A surface that sets arginines and lysines close to acidic groups, with only small nonpolar patches between them, poses an awkward problem: a charge that complements one residue may repel its neighbour. Such was the site on large ribosomal subunit protein bL17 from Candidatus Saccharibacteria, the target of a 71-residue minibinder. All structures and binding effects described here were computed, not measured.

Target sequence: MHRHGYKGRKFGRERDQRRALMKGLATSLVEHGKIETTLPKAKELVRYIEKLITKAKKGDLHNRRLVISGLSTQAAAYKLVDEIAPQLGGRTSGHVRVTRTRLRVGDAAQMATIEFVDELKPAGKETK

Starting binder: QEEEERERDRREELEMLRRRIPILRRYAESGSPKFEKYAEFVRKRIEFPEVLRLFERLYRRLKRVYERAQQ

Folding the sequences together gives this model.
């Protein structure tokens, strides 16, 4: 049964659920460097992660706290701020790319990968 | 209250340094071209003078390691 007034609560819950989804996807991207999701989610994730990357590149206590709040784990936040962001210093934007991949069986949803554009290596494992 | 916040911020800055020094050490040991760039990234983000003095002491030791790795 549909009740009057549920639209307001439904919209608020949907925003919270969408933010939680982006937070989880961003955490996976930071942890693995590359993830696959639907194209609409990948596009939204680009906007989300670019904001976090901007904060991580600033790297002071205030922005570090913001990055921690924007990811599901402290470990992912530390990796972004301390390890990943310093390797991205040659860019002003466009730190991740989205590539269409396949159509998902069942619903034919357009899938995509999202990944960091730059090659990210652990310290001490670089060639040259 | 304000003093407690400042003390917490100092401890957080020390914790940040503790996480970053091992990364800088690995760059030094490998002779990575990223060594000086990462050191500068860390230096620019230290606001407390005592934390900066600690960083500079550690940096000088790691700079010698880096120079040996270049040879």
């Amino acid at each position: 049964m549909h009740r009057h007034g549920y639209k307001g609560r439904k919209f608020g819950r949907e925003r919270d659920q969408r933010r939680a989804l982006m937070k989880g996807l961003a955490t996976s991207l930071v942890e693995h460097g590359k993830i696959e999701t639907t194209l609409p989610k990948a596009k939204e994730l680009v906007r989300y992660i670019e904001k976090l990357i901007t904060k991580a590149k600033k790297g002071d206590l205030h922005n570090r706290r913001l990055v921690i709040s924007g990811l599901s784990t402290q470990a992912a936040a530390y990796k972004l701020v301390d390890e990943i962001a310093p390797q991205l210093g040659g860019r002003t934007s466009g730190h991740v790319r989205v590539t269409r991949t396949r159509l998902r069986v069942g619903d034919a949803a357009q899938m995509a990968t999202i990944e960091f554009v730059d090659e990210l290596k652990p310290a001490g494992k670089e060639t040259k | 209250q304000e003093e407690e916040e400042r003390e917490r911020d100092r401890r957080e800055e020390l914790e940040m340094l503790r996480r970053r020094i091992p990364i800088l050490r690995r760059y030094a040991e490998s002779g990575s071209p990223k060594f000086e760039k990462y050191a500068e990234f860390v230096r620019k983000r230290i606001e407390f003078p005592e934390v900066l003095r600690l960083f500079e002491r550690l940096y000088r030791r790691l700079k010698r390691v880096y120079e040996r790795a270049q040879q």

The binder's first helix ran from target Leu61 and Arg65, past Asp82, to the loop bearing Ala123. Its second helix covered target Pro86. Each variant was compared with its parent, the best design up to that point.

## Variant 1

Grafting Arg19His + Lys34Arg + Phe41Trp onto the starting design improved its predicted grip. In helix 1, His19 kept the contact with target Tyr78 while removing a positive charge near target Arg64. In helix 2, Arg34 retained the salt bridge to target Glu126 and traded a hydrogen bond with Gln87 for packing, while the larger Trp41 reached target Gly59 as well as Pro86. Less repulsion and broader packing could both have helped. This variant became the parent.

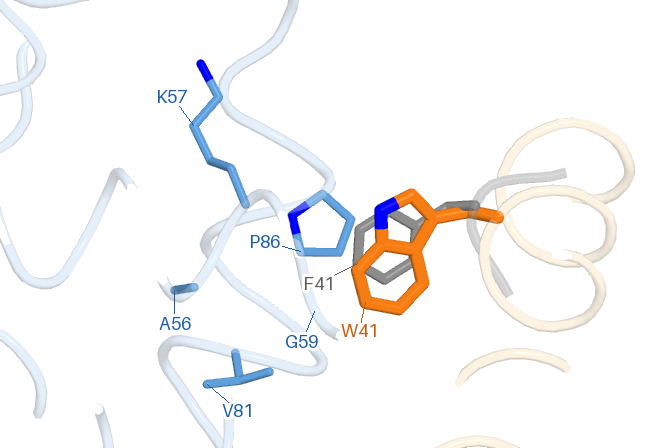
Phe41Trp near target Gly59 and Pro86, with the old side chain gray, the new one orange and target residues blue. Throughout, dashed lines are the polar contacts of just the one model drawn; the text follows the consensus of the predictions, so the two can differ.

## Variant 2

With Asp9Asn + Ile23Arg + Arg45Glu, predicted binding was greatly diminished. In the parent, Asp9 paired with target Arg65, Ile23 lay against target Asp82 and Glu83, and Arg45 hydrogen-bonded to the backbone of target Lys58. The variant could not be placed reliably, but asparagine cannot form that salt bridge, nor glutamate donate that hydrogen bond.

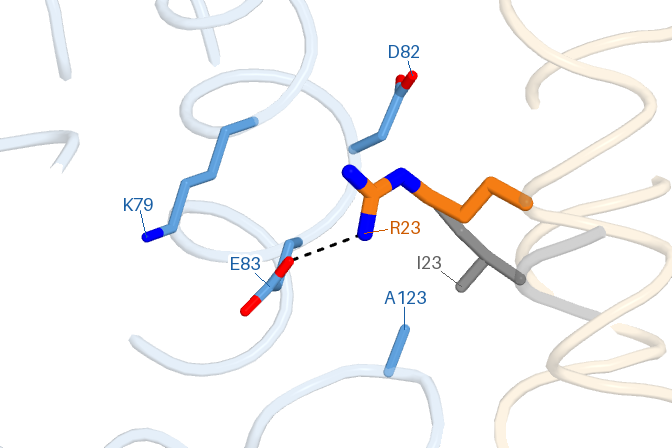
Ile23Arg beside target Asp82 and Glu83.

## Variant 3

As long as it carried Ile23Lys + Tyr27Val + Ser30Thr, the binder was expected to fall far short of the parent. No dependable pose emerged. Binder Tyr27 and Ser30 had rested on target Ala123 and Gly124, and their β-branched replacements may have strained helix 1. Lysine, though offered acidic neighbours, may have packed less well than isoleucine.

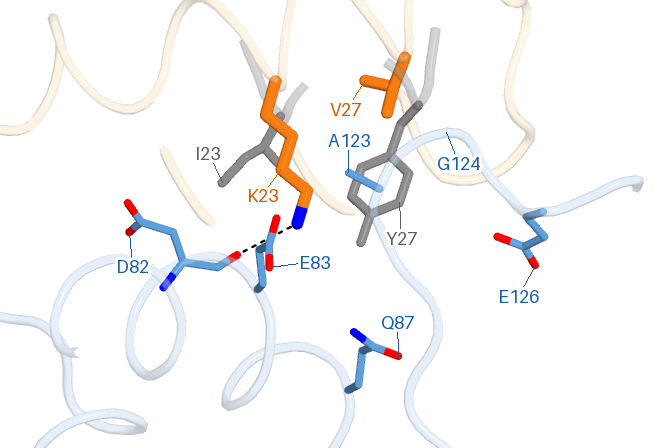
Ile23Lys + Tyr27Val near target Asp82, Glu83 and Ala123.

## Variant 4

In the presence of Arg26Ala + Tyr27Phe + Gln71Met, modelled binding appeared diminished. Binder positions 26 and 27 still touched target Ala123, and the terminal position 71 still had no steady partner. Binder Arg34 even gained hydrogen bonds to target Gln87 and the Lys121 backbone, so the contacts did not explain the decline.

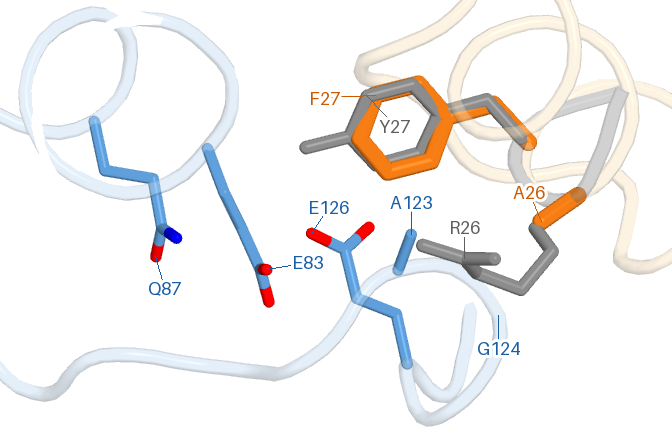
Arg26Ala + Tyr27Phe near target Ala123 and Gly124.

## Variant 5

Were Ile23Lys + Tyr27His + Gln70Asp adopted, the target was predicted to be held far more weakly. The complex was too uncertain for new contacts to be read. Gln70, in helix 3, had made no lasting target contact, so suspicion fell on binder positions 23 and 27, altered together as in variant 3.

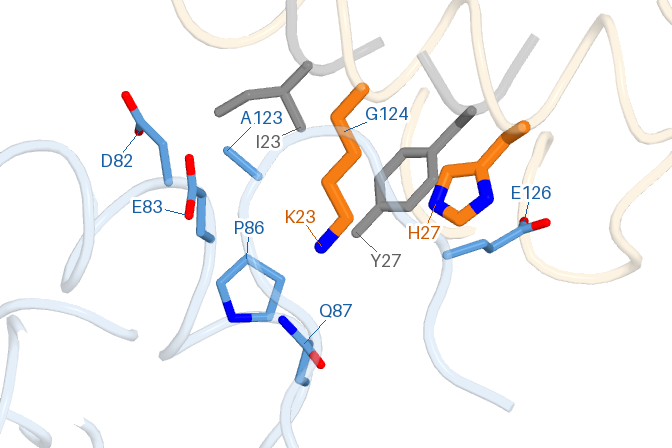
Ile23Lys + Tyr27His near target Asp82, Glu83 and Ala123.

## Variant 6

Per the model, binding after Asp9Glu + His19Ser + Arg45Ala moved sharply downward, leaving no trustworthy pose. Glu9 kept the charge that had paired with target Arg65 but lengthened its reach. Ser19 offered no ring to target Tyr78, and Ala45 had no side-chain donor for the target Lys58 backbone. Any of these might have mattered.

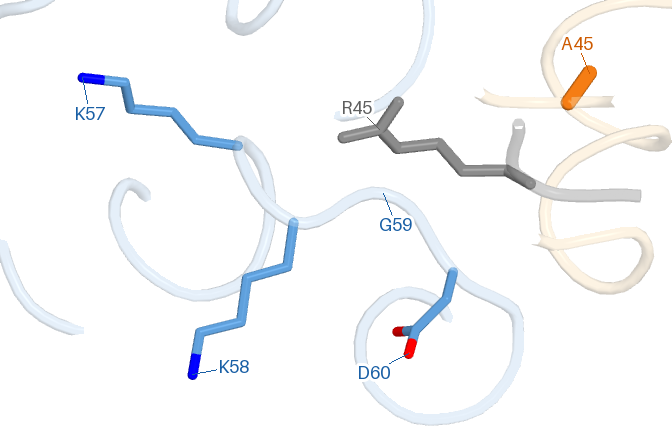
Arg45Ala, laid onto the parent's pose, near target Lys57, Lys58 and Gly59.

## Variant 7

Grafting Leu14Ala + Ser30Ala onto the parent left its predicted grip about the same. Binder position 14 had no steady target contact either way, and Ala30 sat against target Gly124 as serine had, suggesting that the hydroxyl was dispensable. The parent was retained.

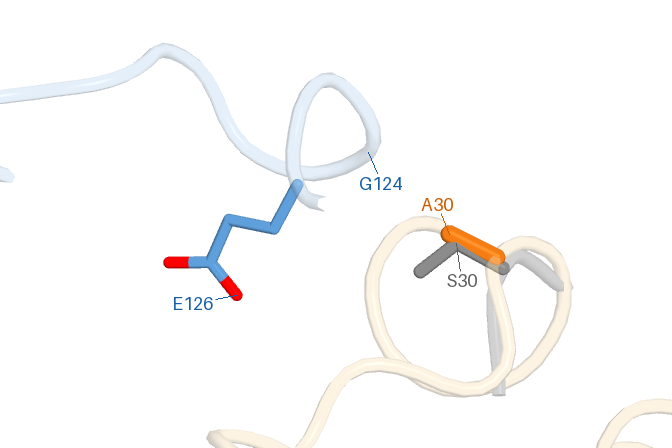
Ser30Ala near target Gly124 and Glu126.

## Variant 8

For the mutant Met16Leu + Ser32Asn, computed binding was much diminished, and its placement was uncertain. Binder Met16 had nestled against target Leu61 and Arg64, while Ser32, in the loop after helix 1, had hydrogen-bonded to target Glu126. Branched leucine may have fitted worse than flexible methionine, or asparagine may have misplaced that bond.

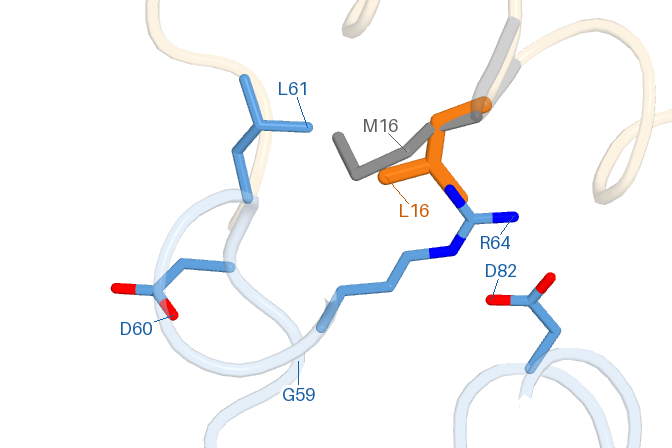
Met16Leu near target Leu61 and Arg64.

## Variant 9

With Glu15Trp + Arg26Gly + Gly31Glu included, the binder was predicted to underperform the parent. Binder Glu15 had formed a salt bridge with target Arg64, whereas tryptophan only grazed Arg64 and Tyr78. Gly26 gave up target Ala123 and merely brushed Gly124, and loop position 31 remained unengaged. Binder Ile23 exchanged target Glu83 for Ala123, and binder Tyr27 gained target Gly124, apparently too little compensation.

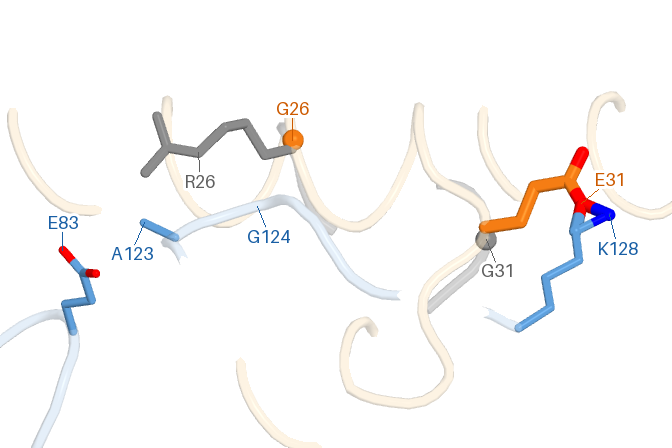
Arg26Gly + Gly31Glu with target Ala123, Gly124 and Lys128.

## Variant 10

In the presence of Asp9Glu + Glu15Phe + Ile23Glu, predicted binding appeared severely diminished, with no convincing arrangement of the complex. Phe15 could not preserve the salt bridge to target Arg64, and Glu23 put an acid where isoleucine had touched target Asp82 and Glu83. Repulsion was plausible, but variants with positive residues here had also fared badly, making lost nonpolar packing the more general inference.

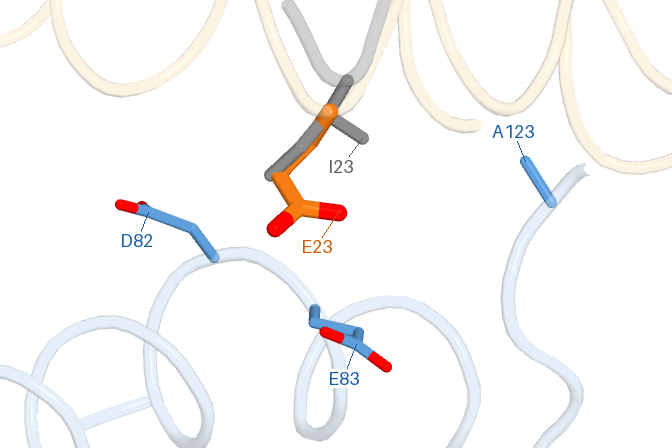
Ile23Glu beside target Asp82, Glu83 and Ala123.

## Variant 11

Were His19Arg + Glu40Arg adopted, the model expected a weaker hold on the target. Restored Arg19 still met target Tyr78 but again brought positive charge close to target Arg64. Binder position 40, in helix 2, had no steady contact before or after, so this repulsion was the likelier cause, though it was not isolated.

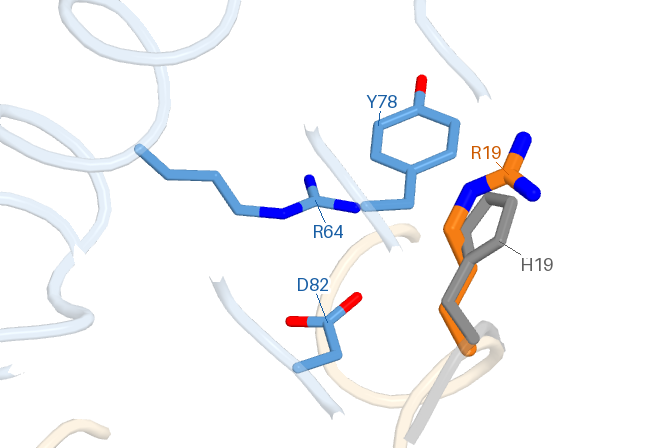
His19Arg near target Arg64, Tyr78 and Asp82.

## Variant 12

Per the model, binding after Ser32His + Trp41Leu + Gln70Tyr dropped steeply, and no reliable pose was found. Leucine probably could not span target Gly59 and Pro86 as tryptophan had, and histidine may have disrupted the hydrogen bond to target Glu126. Binder position 70 had lain outside the interface.

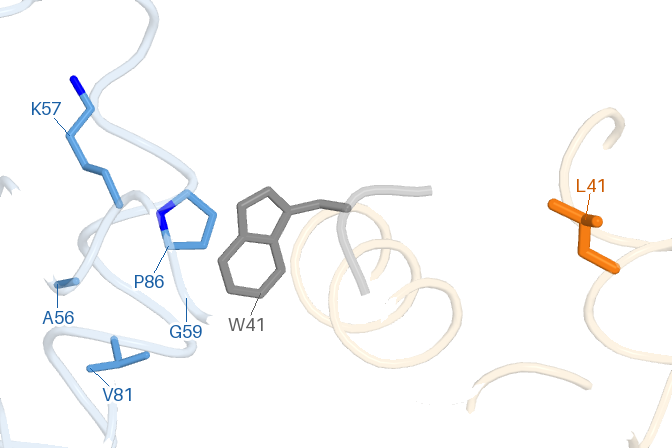
Trp41Leu, laid onto the parent's pose, near target Gly59, Val81 and Pro86.

## Variant 13

Grafting Leu54Glu + Leu58Ala + Tyr66His onto the parent, still variant 1, improved its predicted grip. All three positions lay in helix 3, without steady target contacts before or after. Binder Arg8 was no longer close to the like-charged target Arg65, but the contacts otherwise offered little explanation; an indirect effect on helix packing was possible. This variant became the parent.

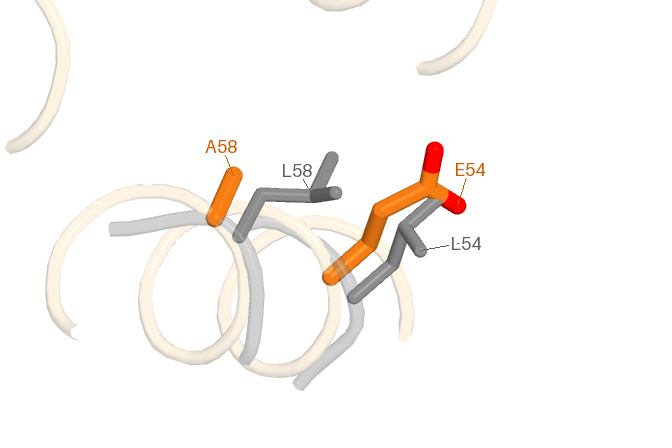
Leu54Glu + Leu58Ala, with no target residue near enough to draw.

## Variant 14

For the mutant Tyr27Asn + Arg34Gln, computed binding was diminished. Asn27 replaced packing against target Ala123 with a hydrogen bond to the Gly124 backbone. Gln34 lost hold of target Gln87 and Glu126, salt bridge included, and binder Ser32 also lost its bond to Glu126. The new backbone bond seemingly could not repay those losses.

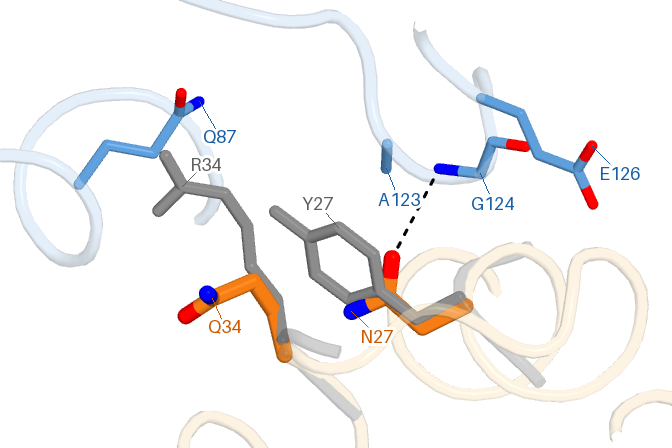
Tyr27Asn + Arg34Gln near target Gln87, Gly124 and Glu126.

## Variant 15

As long as it carried Glu3Ala + Pro22Gly, the binder was expected to outbind the parent. Neither helix 1 position made steady target contact, yet binder His19 gained packing and a hydrogen bond with target Asp82. Removing proline may have let the helix settle differently. The gain came even though binder Glu15 lost its salt bridge to target Arg64 and binder Arg8 again approached target Arg65. Both substitutions were carried forward.

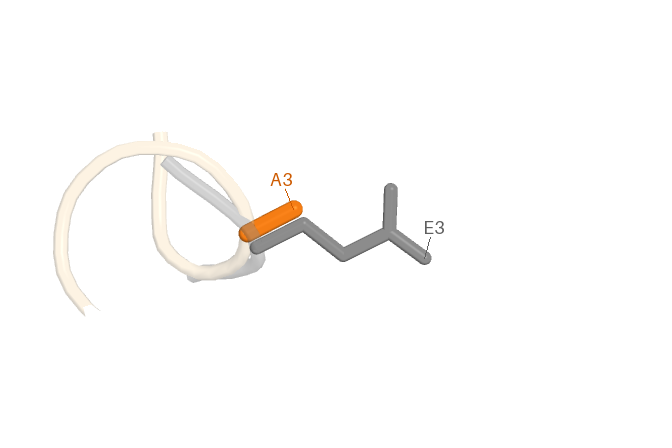
Glu3Ala, with no target residue near enough to draw.

## Variant 16

In the presence of Glu12Met + Arg26Gly + Ser30Met, modelled binding appeared diminished. Met12 touched target Leu61 and Arg65 but sacrificed the salt bridge to the latter. Gly26 only skimmed the target loop, while Met30 reached target Lys125 as well as Gly124. Binder Ser32 and Arg34 lost their polar bonds to target Glu126, and Arg34 its hydrogen bond to target Gln87, suggesting that the added packing was a poor exchange.

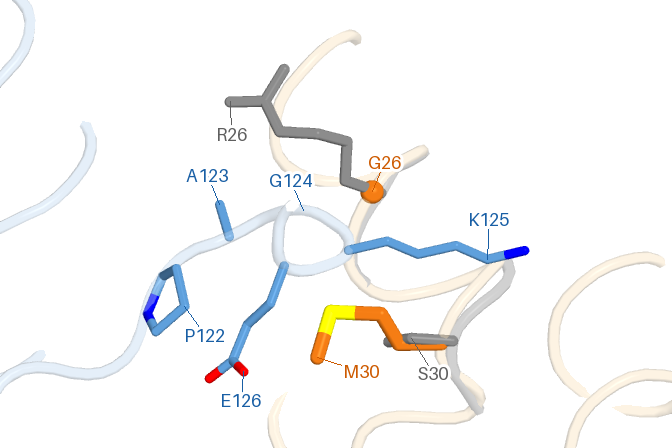
Ser30Met + Arg26Gly near target Ala123, Gly124 and Lys125.

## The resulting design

Variant 15 was the best overall, predicted to bind far better than the start. It carried Glu3Ala + Arg19His + Pro22Gly + Lys34Arg + Phe41Trp + Leu54Glu + Leu58Ala + Tyr66His.

Final binder: QEAEERERDRREELEMLRHRIGILRRYAESGSPRFEKYAEWVRKRIEFPEVLREFERAYRRLKRVHERAQQ

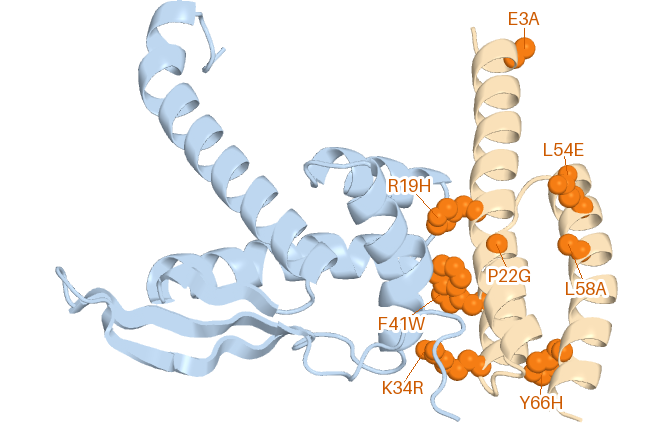
The final complex, with the target pale blue, the binder pale orange and side chains that differ from the start as orange spheres.

Because substitutions came in groups, preferences at single positions remained inferences. Along binder helix 1, the predictions favored the acids Asp9 and Glu12 facing target Arg65, flexible Met16 against target Leu61, His19 beside target Tyr78 and Asp82, and nonpolar Ile23 next to the salt bridge from Arg20 to target Asp82. For the target's Ala123 to Glu126 loop, they favored a binder with large Arg26 and Tyr27, a small residue at 30, hydrogen-bonding Ser32 and positive Arg34. In helix 2, they favored aromatic Tyr38 and Trp41 over target Pro86, with Arg45 donating hydrogen bonds to the target backbone. Changes outside the interface could also help.

The predictions argued against a charge of either sign at binder position 23, arginine at 19, a truncated side chain at 26 or 45, and giving up the salt bridges to target Arg65 and Glu126.